# Mutating a minibinder against a Micrococcaceae DUF1566 protein

The target is a DUF1566 domain-containing protein from Micrococcaceae.

Target sequence: MTNIQIARVIELKPTRLADGLPEERCVRTEEARAALPAGTITIGADDCCAVATGDGTFTDTGLAGSFPADESVVLPAYIVAGPGLPALIPGQNTVLHSQHEADQARDEFYAVDANGALFSWWSDEESSGTFRWVTAGQSEPAQPAFPVIAWC

Starting binder: SRLFDRLFDIQRPHIGFGDRSLERYVEWIMKRLERRFAVRKGLDPDDLDLDEDEEDEMEEIFDRRIDAIDRGVREEIRRRNQ

Co-folded model of the target and the binder:
């Protein structure tokens, strides 16, 4: 039996740019936030994830619809992934290559799939006693494209 | 609370969780919205003590967010039924 240890949730402090965080991944102004291209995944100063739609609005896992930038991303924010930017979580990244590996995880986690889409792996104790994927911006069950970069 | 119950009812047909798991998920969403409000106001998110005006403002923000979620869910359900 092999237990995959998902990286601990990394509390991003976007103001910690000098600690090895790439400056190109920091979002400090309303103008930069509004200009984020579709598919950009951010973590705001409130530790919340959001995914840019490309028109100045954002989505999140498990929520249908899109939302204004100032309601979605608290500045300063950090870009986890986006067009031309591979997923990067400060600290340690866990790569899961298949659903079988994801099934070994014992905790809920966030993940960016091979297509750059944001998911969360969330427990559903009452339905099946197992975990399920929850995606950003839509309600229907979805499977990520492996490999995924996971963190919790 | 009224806001919790509203969001719970909107999400139930959408996300497909069992009720206990859905309660935890809605609580997590509400807590993150509260944290966001606190950070924006320069308040301590780990020791939040809102006055009446601040609570009213926060409820208005939450209602607007829940309205947007409701619209998204209804649009998605409509799309699925075609």
């Amino acid at each position: 039996m092999t237990n995959i240890q998902i990286a601990r949730v990394i509390e991003l402090k976007p103001t910690r740019l000098a600690d090895g965080l790439p400056e190109e991944r920091c979002v400090r102004t309303e103008e930069a936030r509004a200009a984020l291209p579709a598919g950009t995944i951010t973590i705001g100063a409130d530790d919340c994830c959001a995914v840019a739609t490309g028109d100045g609005t954002f989505t999140d896992t498990g929520l249908a619809g899109s939302f204004p930038a100032d309601e979605s991303v608290v500045l300063p924010a950090y870009i986890v992934a986006g067009p031309g930017l591979p997923a990067l979580i400060p600290g340690q990244n866990t790569v899961l290559h298949s659903q079988h590996e994801a099934d070994q995880a014992r905790d809920e986690f966030y993940a960016v799939d091979a297509n750059g889409a944001l998911f969360s792996w969330w427990s559903d104790e009452e339905s099946s006693g197992t975990f399920r994927w929850v995606t950003a911006g839509q309600s229907e069950p979805a499977q990520p494209a492996f490999p995924v970069i996971a963190w919790c | 609370s009224r806001l919790f119950d509203r969001l719970f009812d909107i999400q139930r047909p959408h996300i497909g969780f069992g009720d206990r798991s859905l309660e935890r998920y809605v609580e997590w969403i509400m807590k993150r919205l509260e944290r966001r409000f606190a950070v924006r106001k320069g308040l301590d998110p780990d020791d939040l003590d809102l006055d009446e005006d601040e609570e009213d403002e926060m409820e208005e923000i939450f209602d607007r967010r829940i309205d947007a979620i409701d619209r998204g869910v209804r649009e998605e359900i409509r799309r699925r039924n075609q």

All structures and binding changes here come from a computer model's assessment of each variant, and none is measured.

## Round 1

What does R40E do in the binder's second helix, where Arg40 hydrogen-bonds to the backbone of target Asp70 and rests against target Val74?

Predicted binding is weaker, so the starting design remains the incumbent, the best so far. Glu40 still touches Val74 but loses the hydrogen bond, probably because glutamate cannot donate to a backbone carbonyl. Its charge may also suit this acidic patch poorly.

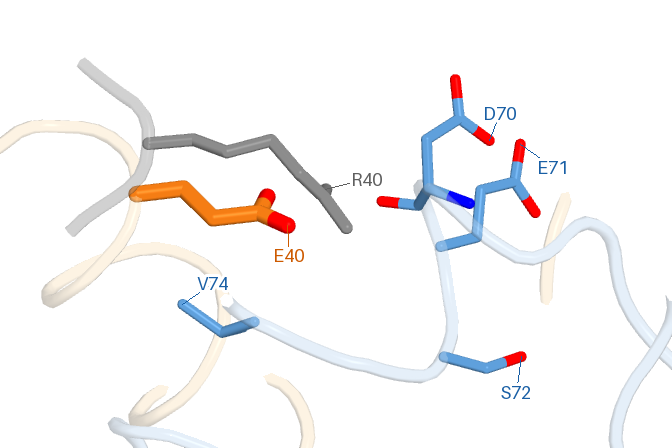
R40E, with the old side chain gray, the new one orange, and target Asp70, Glu71, Ser72 and Val74 blue. Throughout, dashed lines are the polar contacts of just the one model drawn; only those that persist from model to model count as bonds in the text.

## Round 2

His14, in the binder's first helix, touches target Ala64 and hydrogen-bonds to target Ser139. How does H14I fare?

It is predicted to improve binding and is carried forward. Ile14 lies against Ser139, without the hydrogen bond or the Ala64 contact. A branched nonpolar side chain may fit better here, though the contacts alone do not explain the gain.

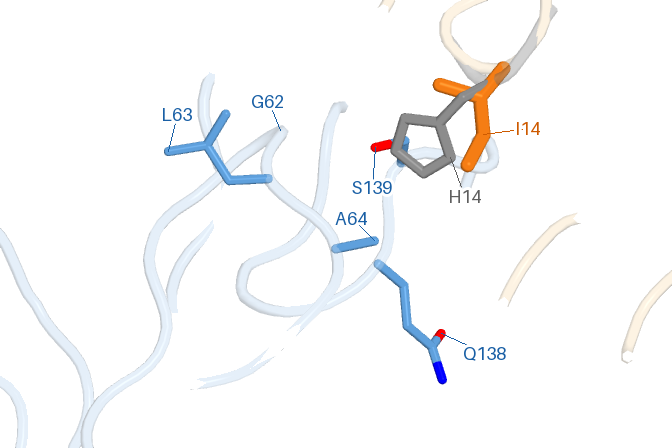
H14I beside target Gly62, Leu63, Ala64, Gln138 and Ser139.

## Round 3

With binder Ile14 now against target Ser139, what comes of swapping it for its isomer through I14L?

The variant ranks worse, and Ile14 stays. Leu14 leaves Ser139 and only grazes target Ala64. Since both side chains are similarly greasy, shape seems to matter here.

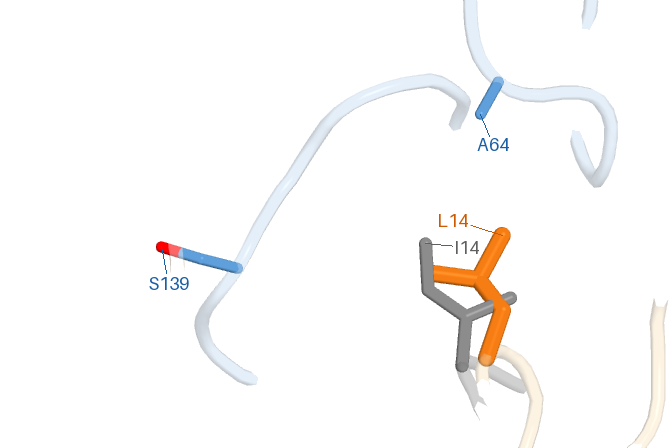
I14L near target Ala64 and Ser139.

## Round 4

How does R40E behave with Ile14 in place, while binder Arg40 still meets the target's Asp70 backbone and Val74?

It is predicted to be very damaging and is dropped. Again the Val74 contact survives and the hydrogen bond goes, supporting the idea that this position needs a donor, a positive charge or both.

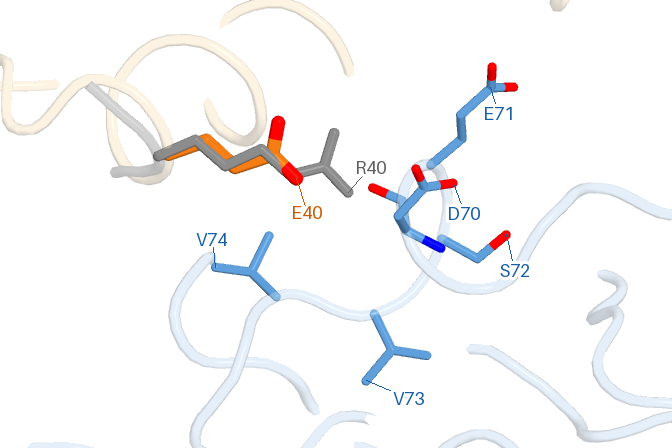
R40E alongside the target stretch from Asp70 to Val74.

## Round 5

In the binder's second helix, Arg32 touches target Cys48, forms a salt bridge with Asp60 and hydrogen-bonds to Tyr110, while Val39 covers target Ala45 and Asp46. What follows from R32L+V39M?

The pair ranks far worse and is discarded. The binder cannot be placed reliably, so its new contacts are unknown. Losing arginine's polar bonds is a plausible cause, but the longer methionine could contribute.

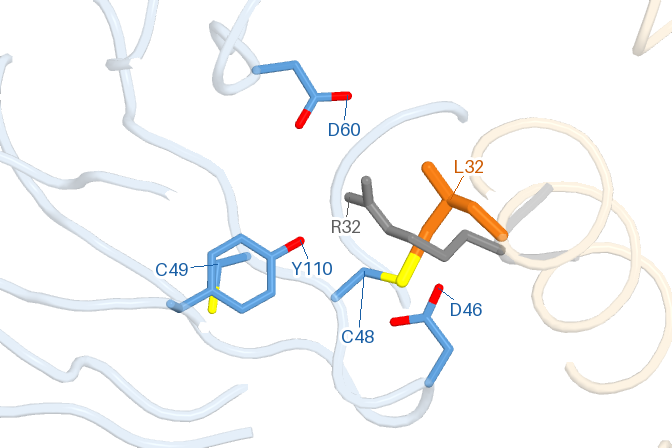
R32L amid target Asp46, Cys48, Cys49, Asp60 and Tyr110.

## Round 6

What about I69K+E76A in the binder's third helix, where Ile69 nestles against target Leu63 and Phe67, and Glu76 sits near the like-charged target Glu140?

Predicted binding is much weaker, and the incumbent stands. Lys69 keeps Leu63 and hydrogen-bonds to the target backbone at Gly62 and Ser139, but leaves Phe67. Ala76 makes no lasting contact. Putting a charge on a hydrophobic patch may outweigh any relief from repulsion, though neither mutation is isolated.

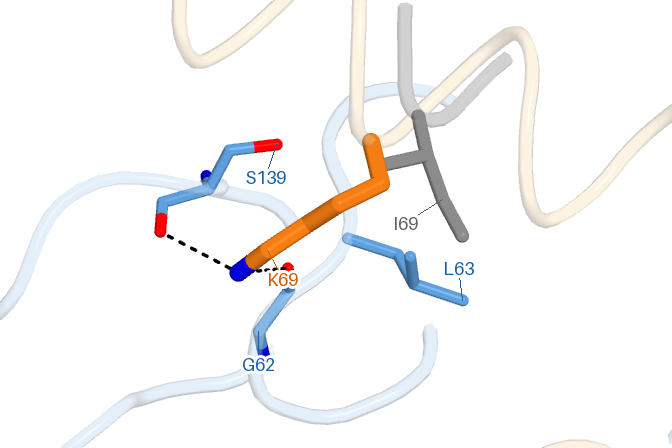
I69K near target Gly62, Leu63 and Ser139, with the old binder laid onto the new pose.

## Round 7

Binder Arg32 engages target Cys48, Asp60 and Tyr110, and binder Glu76 neighbors target Glu140. What happens when R32Q+E76M neutralizes both?

The combination is computed to be unfavorable and is not kept. Gln32 retains only Cys48, while Met76 settles against target Gly137 and Gln138. That new packing may not repay the lost salt bridge and hydrogen bond.

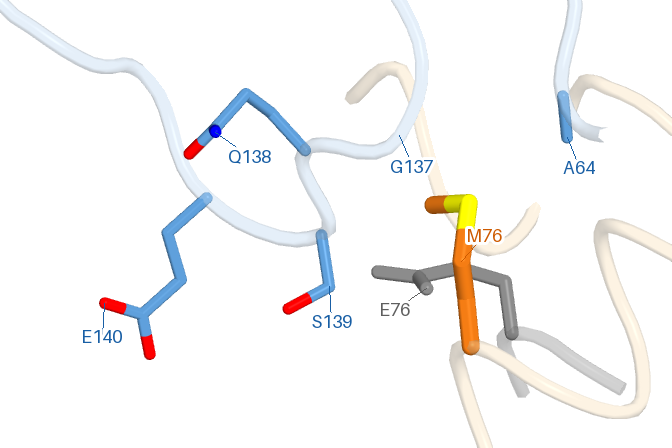
E76M beside target Ala64 and the loop from Gly137 to Glu140.

## Round 8

Gln11, in the binder's first helix, hydrogen-bonds to the backbone of target Gly62. What is the effect of Q11F?

It is predicted to impair binding severely, so Gln11 stays. Phe11 cannot make that bond and leans on target Leu63, while binder Ile69 loses Leu63 and binder Tyr25 loses its packing with Gly62. The ring may crowd its neighbors off this loop.

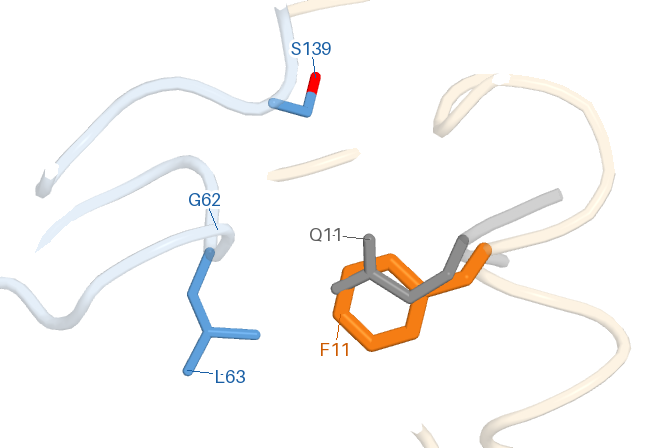
Q11F with target Gly62, Leu63 and Ser139.

## Round 9

Phe17, in the loop after the binder's first helix, lies against target Trp122, Arg132 and Val134. How does the larger ring of F17W do?

The mutation is predicted to be advantageous and joins the incumbent. Trp17 keeps those partners, reaches target Pro141 and hydrogen-bonds to the backbone of target Phe131. Indole offers more surface and an NH donor, which probably suit this broad patch. Nearby, binder Ser21 and Arg24 also change partners.

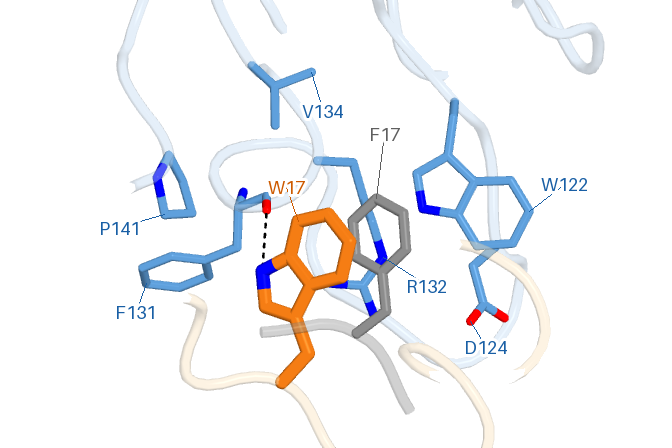
F17W among target Trp122, Phe131, Arg132, Val134 and Pro141.

## Round 10

What if I69A trims binder Ile69, which now rests on target Leu63?

The design ranks far worse, and Ile69 is retained. Ala69 still touches Leu63, but binder Gln11 loses its hydrogen bonds to target Gly62 and Ser139, and binder Ile14 also leaves Ser139. Isoleucine's nonpolar bulk may help seat the neighboring helix.

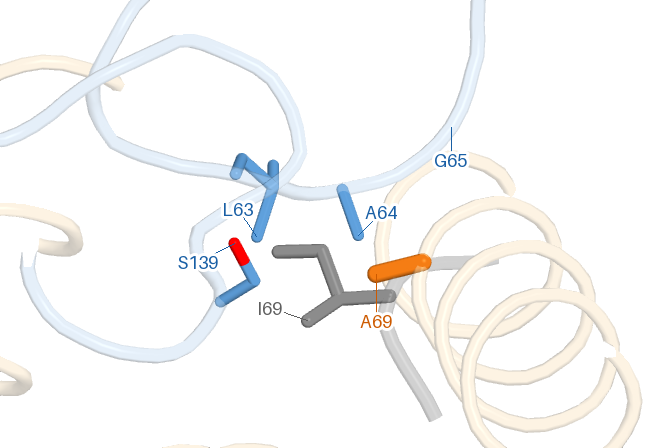
I69A near target Leu63, Ala64, Gly65 and Ser139.

## Round 11

Binder Arg32 contacts target Cys48 and Tyr110, while Arg65, in the binder's third helix, pairs with target Asp60 and lies on Phe67. Where does R32E+R65V lead?

It is computed to be highly unfavorable and is set aside. No dependable arrangement of the complex emerges. Removing both positive charges and adding a negative one probably disagrees with this acidic surface, though the blame cannot be divided.

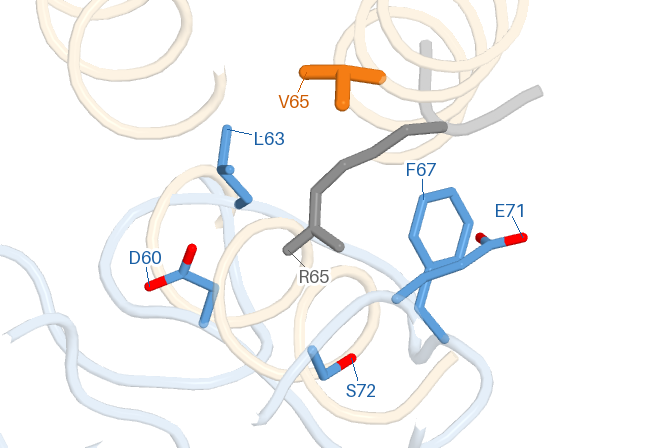
R65V near target Asp60, Phe67 and Glu71, with the variant laid onto the earlier design's pose.

## Round 12

What does R65I do by itself, given binder Arg65's salt bridge to target Asp60 and its contact with Phe67?

Predicted binding is far weaker, leaving the incumbent unchanged. Ile65 meets target Glu71 instead of either partner, and binder Gln11 and Ile14 lose contacts too. This suggests that the binder shifts as a whole.

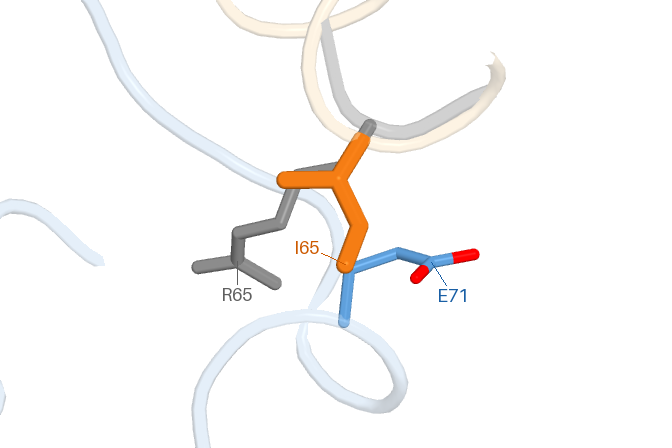
R65I beside target Glu71, with the old binder laid onto the new pose.

## Round 13

Binder Arg32 touches target Cys48 and hydrogen-bonds to Tyr110, while Val73, in the binder's third helix, just brushes target Ala64 and Ser139. How does R32I+V73I compare?

It ranks much worse and is rejected. Ile32 keeps Cys48 without the hydrogen bond, Ile73 rests on Ala64, and binder Ile15 and Trp17 lose target Pro141. Arginine's loss is again a suspect, but added bulk at position 73 could also matter.

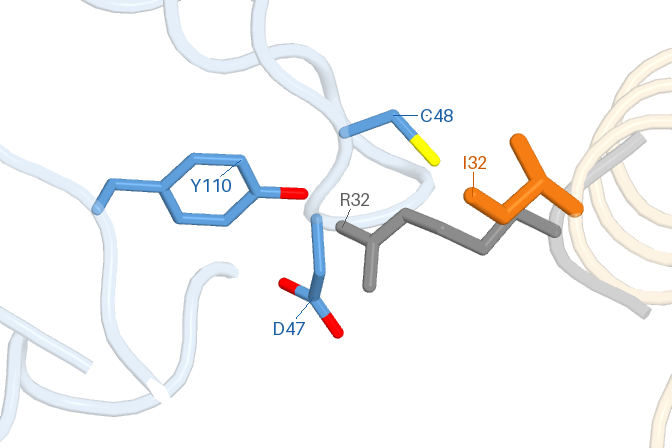
R32I with target Asp47, Cys48 and Tyr110.

## Round 14

What results when R65F puts an aromatic ring where binder Arg65 meets target Asp60 and Phe67?

This is predicted to be strongly damaging, and the incumbent holds. Phe65 sits against target Leu63 and Phe67, but the salt bridge goes, as do binder Gln11's hydrogen bonds. Hydrophobic contact here is apparently insufficient by itself.

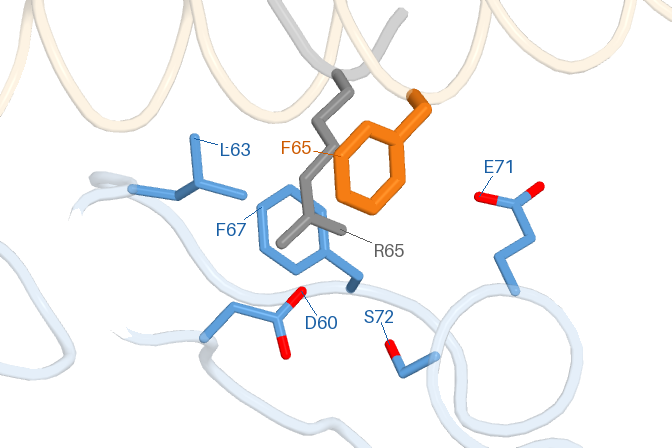
R65F among target Asp60, Leu63, Phe67, Glu71 and Ser72.

## Round 15

Binder Gln11 hydrogen-bonds to target Gly62 and Ser139, and Ile61, in the binder's third helix, touches target Glu71. What does Q11R+I61D bring?

The pair is predicted to impair binding greatly and is not adopted. Arg11 keeps the Gly62 bond but loses Ser139, Asp61 finds no steady partner, and binder Arg40 loses a salt bridge to target Asp70. Repulsion between Asp61 and Glu71, an oversized Arg11, or both could be responsible.

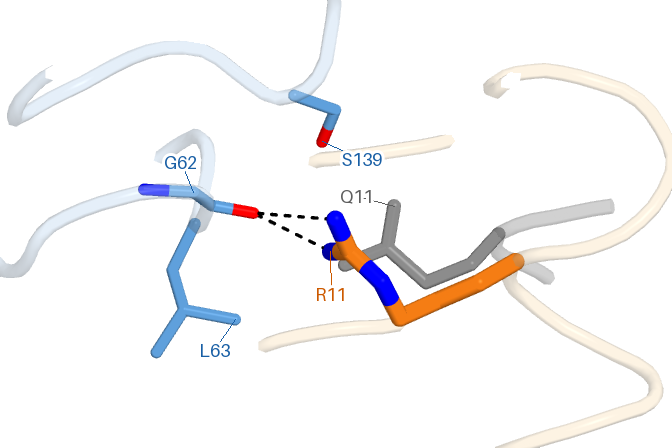
Q11R next to target Gly62, Leu63 and Ser139.

## Round 16

Binder Arg65 engages target Asp60 and Phe67, and Arg80, near the binder's C-terminus, forms a salt bridge with target Glu140. How does R65I+R80K turn out?

Predicted binding is stronger, and both mutations enter the incumbent. Ile65 lies on Phe67, Lys80 keeps the salt bridge while also packing against Glu140, and binder Arg32 gains hydrogen bonds to target Thr61. Since R65I alone ranks far worse, Lys80 may permit a seating that suits isoleucine. Its modest local change hardly explains the reversal, and R80K is never tested alone.

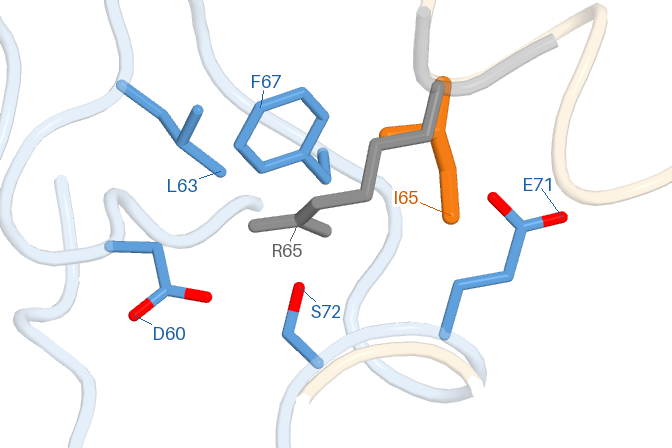
R65I amid target Asp60, Leu63, Phe67, Glu71 and Ser72.

## Round 17

Tyr25, in the binder's second helix, hydrogen-bonds to the backbone of target Gly62 and presses against target Trp122 and Val134. What does Y25Q do?

It ranks worse, so Tyr25 stays. Gln25 only skims those residues, and binder Arg32 loses its salt bridge to target Asp60. Tyrosine probably fits because its rigid ring covers a nonpolar surface while holding its hydroxyl within reach of the backbone.

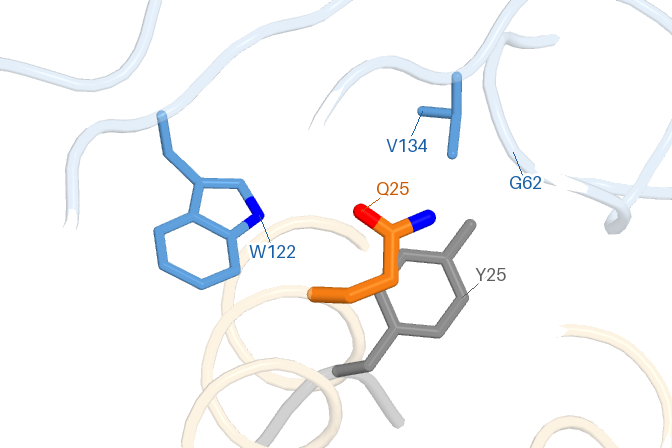
Y25Q facing target Gly62, Trp122 and Val134.

## What does this target want from a binder?

The best design comes from round 16, carries H14I+F17W+R65I+R80K and ranks far better than the start.

Its sequence: SRLFDRLFDIQRPIIGWGDRSLERYVEWIMKRLERRFAVRKGLDPDDLDLDEDEEDEMEEIFDRIIDAIDRGVREEIRRKNQ

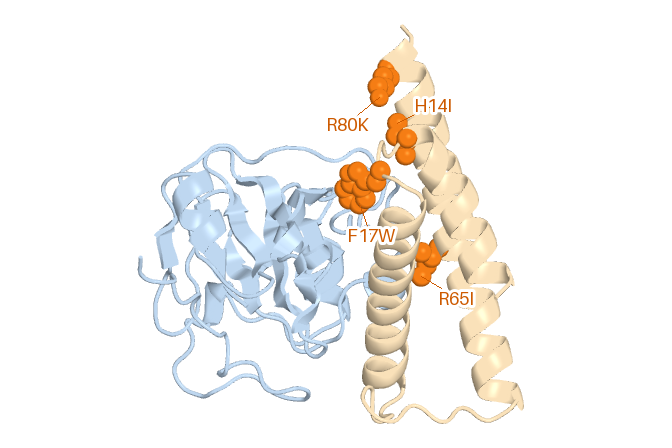
The whole final complex, with the target pale blue, the binder pale orange and side chains that differ from the start as orange spheres.

The predictions favor aromatic residues over the target's Trp122 and Val134 patch: tryptophan at binder position 17 and tyrosine at 25, alongside the untested Trp28. They also favor isoleucine at 14, beside the target's Ser139 and Glu140, and at 69, against target Leu63 and Phe67. Isoleucine at 65 is favorable only together with Lys80, which pairs with target Glu140.

Around these nonpolar contacts, the predictions favor hydrogen-bond donors and positive charges. Binder Gln11 bonds to target Ser139, Arg40 to the target's Asp70 backbone, and Arg32 to target Asp60 and Thr61. Every variant lacking Arg32 ranks worse, although each carries another mutation. Binder Arg35 and Arg36, never varied, pair with target Asp47 and Asp46.

The changes to avoid, on these predictions, are glutamate at 40, leucine at 14, phenylalanine at 11, alanine at 69, glutamine at 25 and a lone hydrophobic replacement of Arg65. New acids facing the target's acidic patches, or a charge on its Leu63 and Phe67 surface, also look unfavorable.